# A nanobody against a DUF1318 protein

The starting design is a nanobody of 120 residues that sits against a largely helical face of its target, a DUF1318 domain-containing protein from Gammaproteobacteria. All structures here are models, and it is computation, not experiment, that decides whether a change strengthens, weakens or preserves binding.

Target: MKKFLVSTFIALLTLSSVTISTASHAQQMTLQQAMDQLQQAKANGWVGEQPNGYLGVVEQTATAQQIAERINEARRQEYTRIAEENDIAVADVELLAGKRAIERSASGHFIKVDGQWRKKP

Starting nanobody: QVQLVESGGGLVQAGGSLRLSCAASGSTLSNYLLGWYRQAPGKQREVVATSVSTDSKSYADSVKGRFTISRDNDKNTVDLQMNNLKPEDTADYYCRALRLEGGNIFKSYWGQGTQVTVSS

Predicted complex (target, then binder):
């Protein structure tokens, strides 16, 4: 069994320098809460996968933004770890992961194609 | 299993050009991140160029504007066009293919290498 797959949900600890710009938050969603809601958020069309490897907000609500933000923070840390372990650029990991996330998206979920949101066929 | 075989290395004078080619067998390359790496004597292996797709390419600063990576999914190859070669480009050049497996586990393959020598 692969130890990294089970225990790596803590990937966001390196983001402490970004907090200066967040003074207007109403309430913080935890990573676990975002992960629990992700499939429903995709099914409702609130968020979608992008070629850059990160969720984008399709419907501009506070909930959709918080889900995308928390998941993307975790993804960024994971992509950095993968890049370091495999001697590749983080940007390459991001693009490879984005391509795969779009390929794995369920029919009817939003994906970003040529800069525009479309439902996957 | 993917096997990668490089070709096109050799001796060339500074200012010259070479085209390296990497042929894959055992699987198609379309779902792989492809790269060229190099290792000069006594130095660590370094990335030269990578391609996630025909439109997504990245280059080391030392080769930008001189080297071009290209992939041909029909021929199952990835090439490195090297122009305006310098003695500092002398190295063993390696082809690499990478793929995500099971979430965050990569499957990575390396070629045997091809030697490039640039004389002044």
């Amino acid at each position: 069994m692969k130890k990294f797959l089970v225990s790596t949900f803590i990937a966001l600890l390196t983001l402490s320098s970004v907090t200066i710009s967040t003074a207007s938050h109403a309430q913080q969603m935890t990573l676990q809460q975002a992960m629990d809601q992700l499939q429903q958020a995709k099914a409702n069309g609130w968020v979608g996968e992008q070629p850059n490897g990160y969720l984008g907000v399709v419907e501009q609500t506070a909930t959709a933004q918080q889900i995308a933000e928390r998941i993307n923070e975790a993804r960024r840390q994971e992509y950095t770890r993968i890049a370091e372990e495999n001697d590749i650029a983080v940007a390459d990991v991001e693009l490879l992961a984005g391509k795969r996330a779009i390929e794995r998206s369920a029919s009817g979920h939003f994906i970003k194609v040529d800069g525009q949101w479309r439902k996957k066929p | 299993q993917v096997q990668l075989v490089e070709s096109g290395g050799g001796l060339v004078q500074a200012g010259g050009s070479l085209r390296l080619s990497c042929a894959a067998s055992g699987s198609t390359l379309s779902n792989y991140l492809l790269g060229w790496y190099r290792q000069a004597p006594g130095k660590q292996r370094e990335v030269v160029a990578t391609s996630v797709s025909t439109d997504s390419k990245s280059y080391a600063d030392s080769v930008k504007g001189r080297f071009t990576i290209s992939r041909d999914n029909d021929k199952n190859t990835v090439d490195l066009q090297m122009n305006n070669l310098k003695p500092e480009d002398t190295a063993d050049y390696y082809c690499r293919a990478l793929r995500l497996e099971g979430g965050n586990i990569f499957k990575s393959y390396w070629g045997q290498g091809t030697q490039v020598t640039v004389s002044s």

We number each chain sequentially, without an antibody numbering scheme. In CDR1, the binder's S30 makes a backbone hydrogen bond with target K99, and its L33 rests against target D92 and L96. In CDR2, T50 hydrogen-bonds to target D92, and V52 lies against target D92 and L95. The binder's Y37 and R96 reach the backbone of a target loop, at D87 and N86 respectively.

CDR3 supplies the rest: L98 meets target I88, L100 meets target A97, N104 hydrogen-bonds to target E78, and F106 nestles among target I82, N86, I88 and L96.

Each variant is built on the best design so far, the incumbent, and compared with it. Substitutions always refer to the binder.

## The CDR3 loop

We begin with N104L, which ranks worse than the starting design. Leucine is close to asparagine in size but cannot donate a hydrogen bond to target E78. It may offer too little in exchange, although the variant has no reliable pose in which to check.

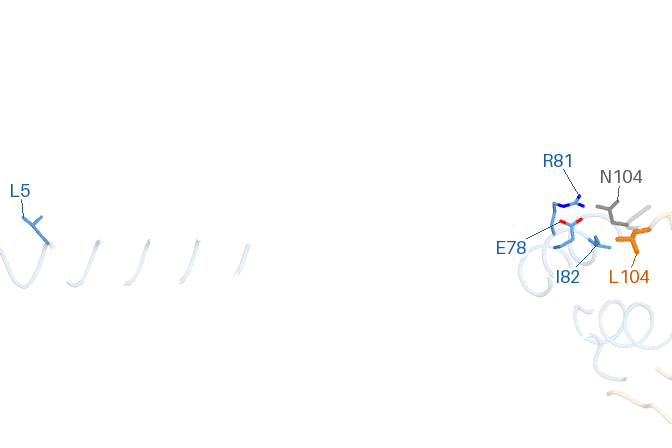
N104L near target E78, R81 and I82, with the old side chain in gray, the new one in orange and target residues in blue. Only one of the repeated predictions is pictured each time, with dashes for its possible hydrogen bonds; some don't hold up in repeat predictions, and the text doesn't count them.

R96E together with E101L scores far below the incumbent, and its placement is uncertain. The binder's R96 had bonded to the backbone of target N86, while E101 had no steady partner. A glutamate would lose that donor and bring negative charge near target D87, a plausible cost that we cannot separate from the effect of E101L.

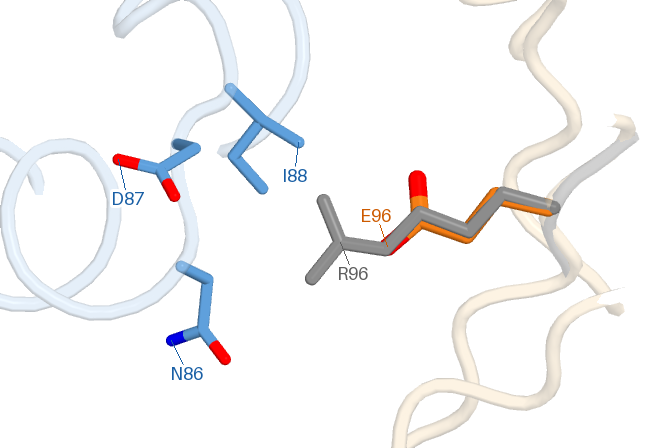
R96E beside target N86, D87 and I88, with the variant laid onto the earlier design's pose.

L100I is expected to reduce affinity. The leucine lay against target A97, and with isoleucine the model finds no convincing arrangement. Since the two are isomers, shape probably matters here: branching next to the backbone may fit less well.

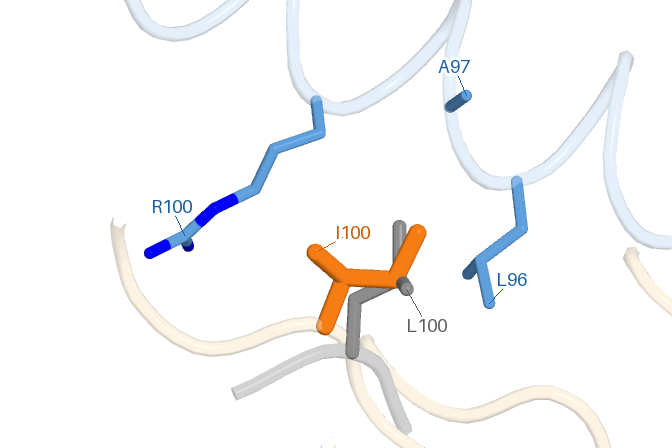
L100I with target L96, A97 and R100.

## CDR1 and CDR2 along the target helix

S30D ranks about level with the incumbent and is not kept. The hydrogen bond with target K99 survives, as a backbone interaction can when the side chain changes. Putting an acid near that lysine brings no evident gain.

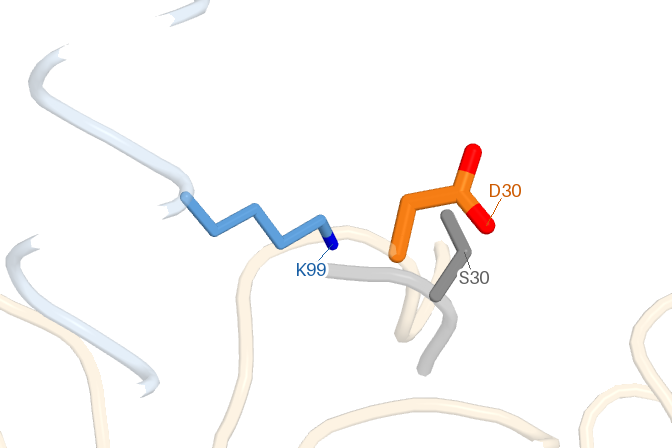
S30D next to target K99.

With V52K, we expect a much weaker binder. Valine fitted against target D92 and L95, and the lysine variant cannot be placed with confidence. Pairing with the aspartate might look attractive, but the site seems to need a compact, nonpolar group.

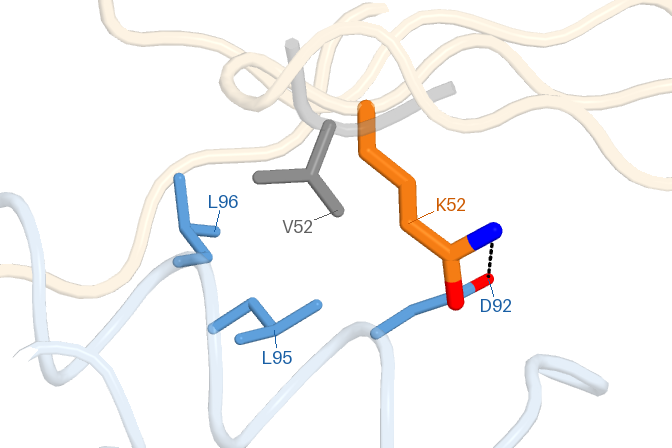
V52K facing target D92, L95 and L96.

## CDR3 around target E78 to N86

F106Q scores far above the starting design and becomes the incumbent. Phenylalanine touched target I82, N86, I88 and L96. Glutamine keeps the I82 contact and hydrogen-bonds to target E85 and N86, which suggests that an amide serves this polar edge better than a ring.

The surroundings adjust too. The binder's Y37 now bonds to the backbone of target N86, and framework V47 gains a backbone hydrogen bond and close contact with target D87. Meanwhile, the binder's R96 loses its bond to the N86 backbone, and its L98 leaves target I88.

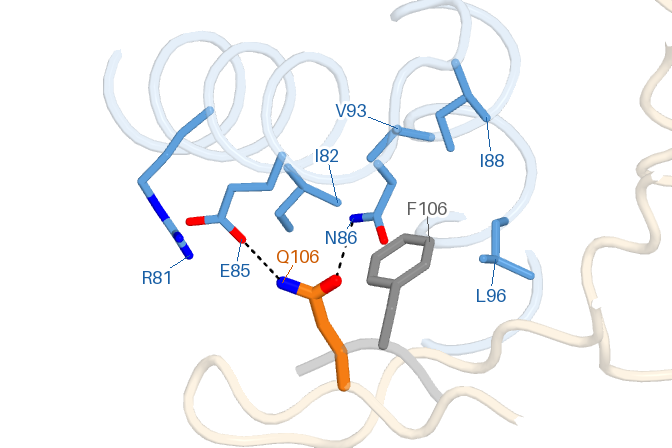
F106Q among target I82, E85, N86, I88 and L96.

N104S leaves predicted affinity essentially unchanged, so asparagine stays. In this incumbent, asparagine simply leans on target E78, whereas serine hydrogen-bonds to it. A new hydrogen bond need not be a net gain, perhaps because water serves an exposed glutamate equally well.

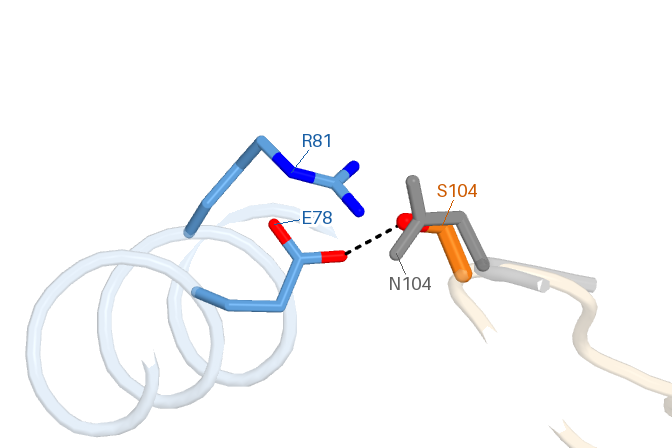
N104S beside target E78 and R81.

## The surface around target D92

The pair L33G and S56F ranks far worse, with no dependable pose. The binder's L33 had covered target I88, D92 and L96, while S56 only grazed target D92 and L95. Glycine could leave a cavity, phenylalanine could crowd the rim, or both.

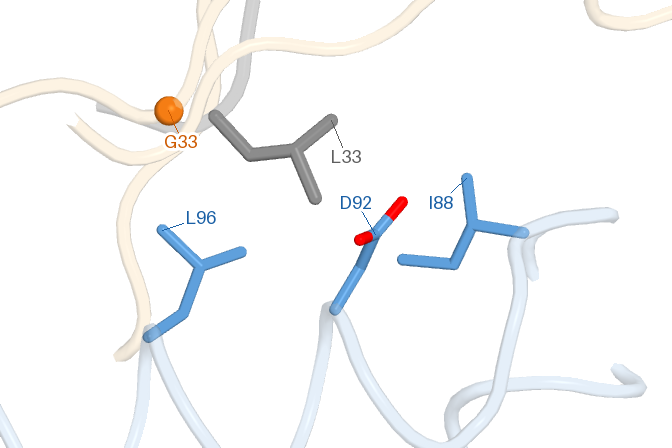
L33G with target I88, D92 and L96.

S58K is expected to reduce affinity sharply. Serine hydrogen-bonded to target D92, but lysine only brushes target A89, A91 and D92, forming no salt bridge. The binder's R96 regains the backbone of target N86. Lost, however, are the contact between L33 and target L96, the bond between V47 and target D87, and the salt bridge between E101 and target R100. The long side chain apparently disturbs a fit that serine's short hydroxyl allows.

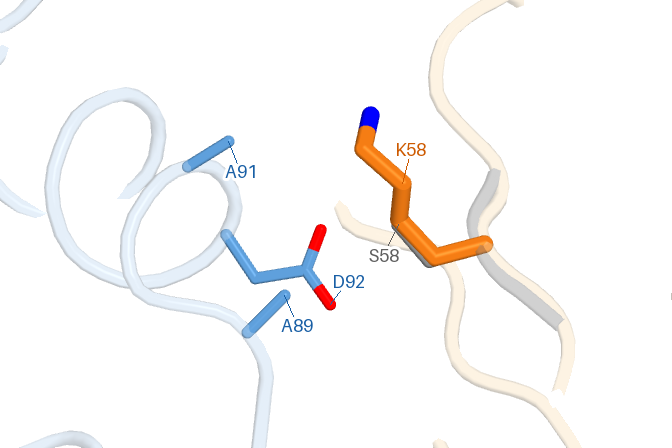
S58K near target A89, A91 and D92, with the old binder laid onto the new pose.

Combining S30G with T50L also scores far below the incumbent, and the complex is poorly defined. The binder's S30 had a backbone bond with target K99, and T50 bonded to target D92. Glycine may loosen CDR1 and leucine may be too bulky, but the pair does not tell us which matters.

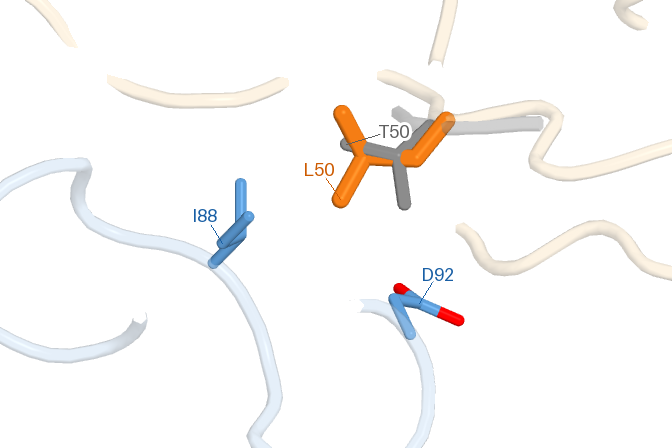
T50L beside target I88 and D92.

## Along the helix from target D92 to R104

N31T with G102P is expected to enhance affinity, and both are carried forward. The binder's N31 only skimmed target L96, K99 and E103, whereas threonine settles against target R100. Proline turns a glancing contact with target R104 into a firm one and may stiffen CDR3.

Elsewhere, the binder's V52 reaches target L96, its R99 meets target R100, and its L100 gains a backbone hydrogen bond with target R104. The credit belongs to the pair.

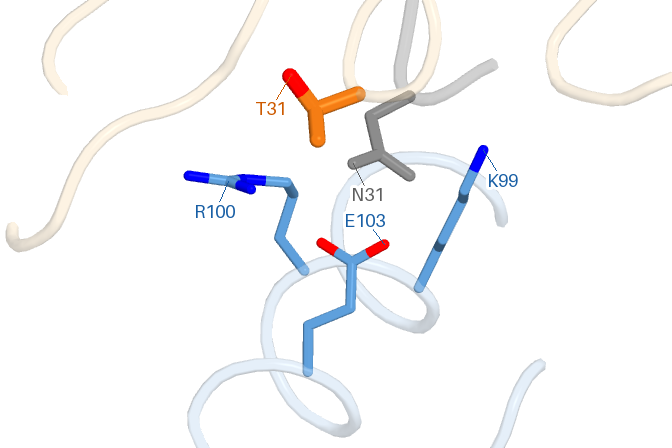
N31T with target K99, R100 and E103.

T50V ranks better and gives us a new incumbent. Valine has nearly the shape of threonine, with a methyl replacing the hydroxyl, so the hydrogen bond to target D92 gives way to simple packing. A snug, small side chain seems to count for more than that bond, which would also fit the earlier result with leucine.

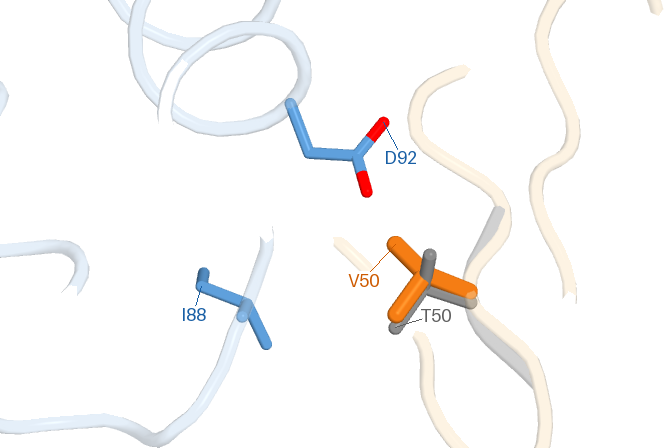
T50V against target I88 and D92.

K57T plus E101L scores about the same as the incumbent and is set aside. Neither residue at binder position 57 holds a steady contact. At 101, a salt bridge with target R100 is exchanged for a faint touch on target R104, and the binder's R99 also comes away from target R100. That salt bridge appears dispensable, at least in this combination.

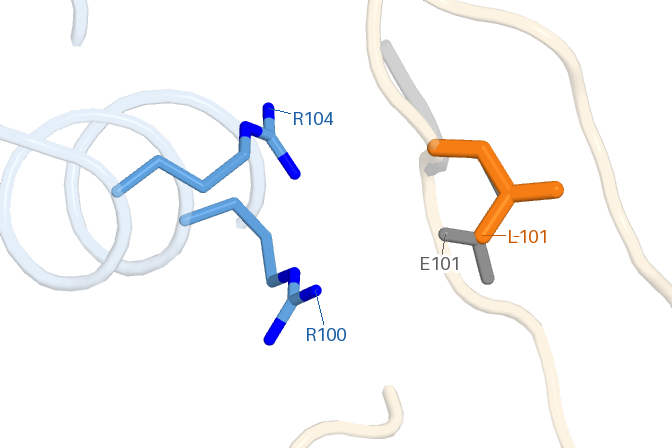
E101L near target R100 and R104.

## CDR3 and the helix from target R75 to I82

The variant carrying K57T, R99G and N104F is expected to be a stronger binder, and all three substitutions are kept. Position 57 again has no stable partner. Glycine at 99 gives up contact with target R100 but removes a positive charge from beside it. Where asparagine bonded to target E78 and touched I82, phenylalanine spreads across target R75, E78, Y79 and I82.

There are losses: the binder's L100 gives up target I82 and a backbone bond with target R100, and E101 loses its salt bridge to that arginine. Less repulsion and broader packing could each outweigh these, and neither is tested alone. A flat ring may also cover this patch in a way the earlier leucine could not.

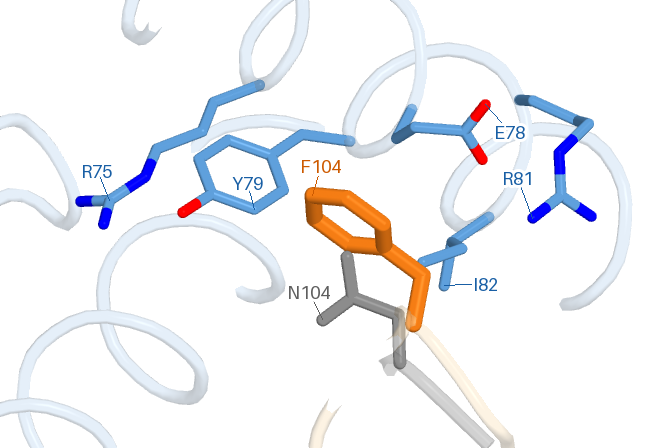
N104F among target R75, E78, Y79 and I82.

F104Y ranks alongside the incumbent, so phenylalanine remains. Tyrosine stays against target E78 and Y79 and hydrogen-bonds to target R75, but no longer packs against I82. The two rings seem to serve about equally well.

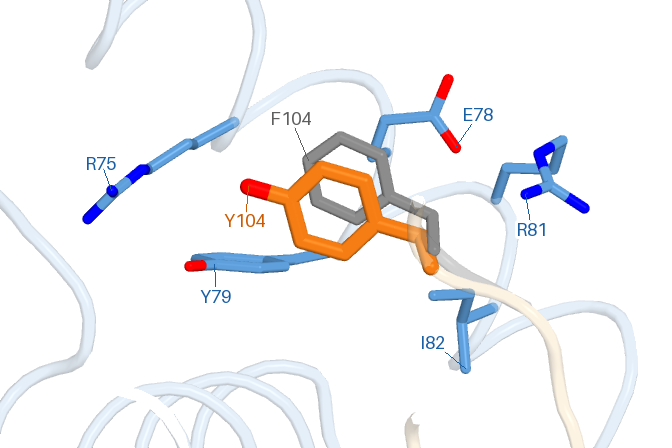
F104Y with target R75, E78, Y79 and I82.

For S56Y with F104R, the prediction is a much weaker binder. Tyrosine at 56 makes fuller contact with target L95 than serine did, and the binder's R71 moves away from the like charge of target K99. But arginine at 104 abandons the ring's contacts and ends up near the target's own R104. Lost packing and repulsion are a likely explanation, though S56Y may contribute.

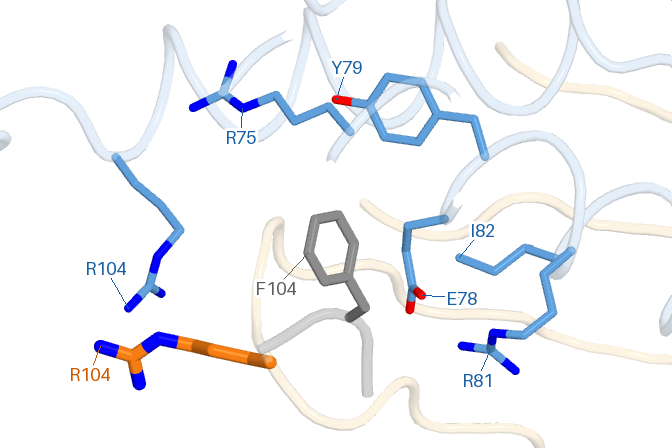
F104R with target R75, E78, Y79, I82 and R104.

## The patch at target L96 and A97

Y32K, L33I and L100P together rank far worse and yield no trustworthy pose. The binder's Y32 had only light contact with target L96, but L33 covered target D92 and L96, and L100 lay on target L96 and A97 with a backbone bond to target R104. Proline constrains the backbone and lacks an amide hydrogen, so it may distort CDR3, though any of the three could be responsible.

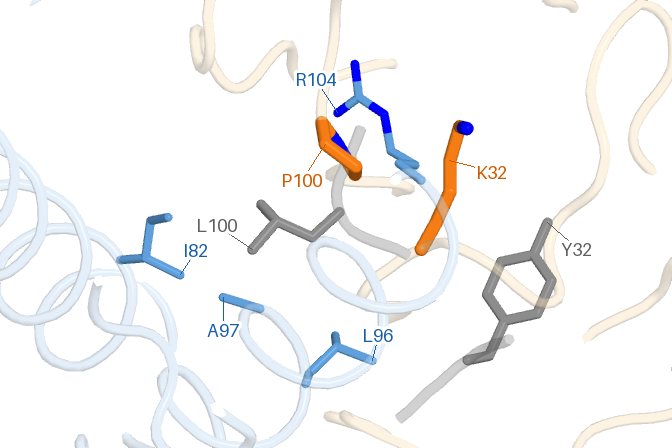
L100P and Y32K with target I82, L96, A97 and R104.

L98G with L100I scores far below the incumbent, and the pose shifts. Glycine loses leucine's contact with target N86. Isoleucine touches target Y79 and I82 as well as L96 and A97, but lacks the backbone bond with target R104.

In CDR1, T31 gains contact with target K99 and hydrogen bonds to target R100 and E103, while S30 loses target K99 and L33 leaves target D92 and L96. The new contacts apparently do not repay the displaced ones. L100I ranked worse alone on the starting design, so L98G need not explain the whole drop.

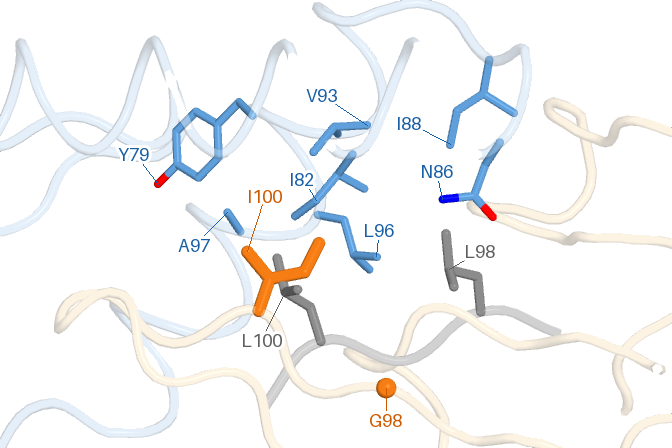
L100I and L98G with target Y79, I82, N86, I88, L96 and A97.

## The whole interface

The best design carries N31T, T50V, K57T, R99G, G102P, N104F and F106Q. It ranks far better than the start, and its interface is predicted with confidence.

Final nanobody: QVQLVESGGGLVQAGGSLRLSCAASGSTLSTYLLGWYRQAPGKQREVVAVSVSTDSTSYADSVKGRFTISRDNDKNTVDLQMNNLKPEDTADYYCRALGLEPGFIQKSYWGQGTQVTVSS

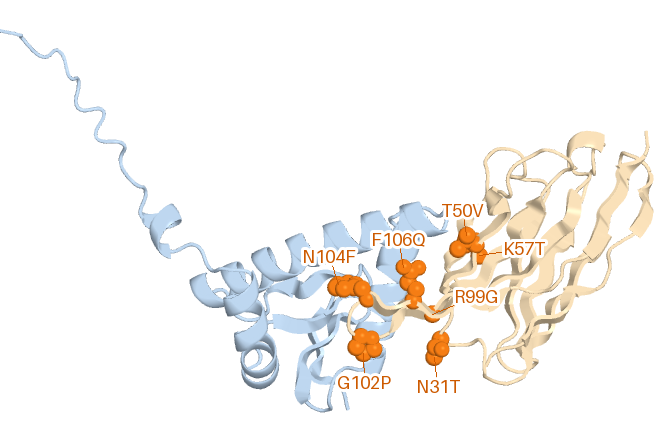
The final complex, with the target in pale blue, the binder in pale orange and side chains that differ from the start as orange spheres.

What does this target want? The predictions favor a nonpolar center, with leucines at binder positions 33 and 100 over target L96 and A97, and compact valines at 50 and 52 against target D92. Around it they favor modest polar side chains: serine at 58 for target D92 and, most clearly, glutamine at 106 for target E85 and N86. The binder's Y37, V47, R96 and L98 hold the neighboring stretch at target N86 and D87.

With less certainty, because they arrived in groups, the predictions favor threonine at 31 and proline at 102 against the target's arginines, glycine at 99, and an aromatic ring at 104 over target R75 to I82. They argue against lysine at 52 or 58 and isoleucine at 100, and probably against arginine at 104 or stripping the leucines at 33 and 98. On this surface, an opposite charge nearby is no guarantee of a predicted gain unless the side chain also fits.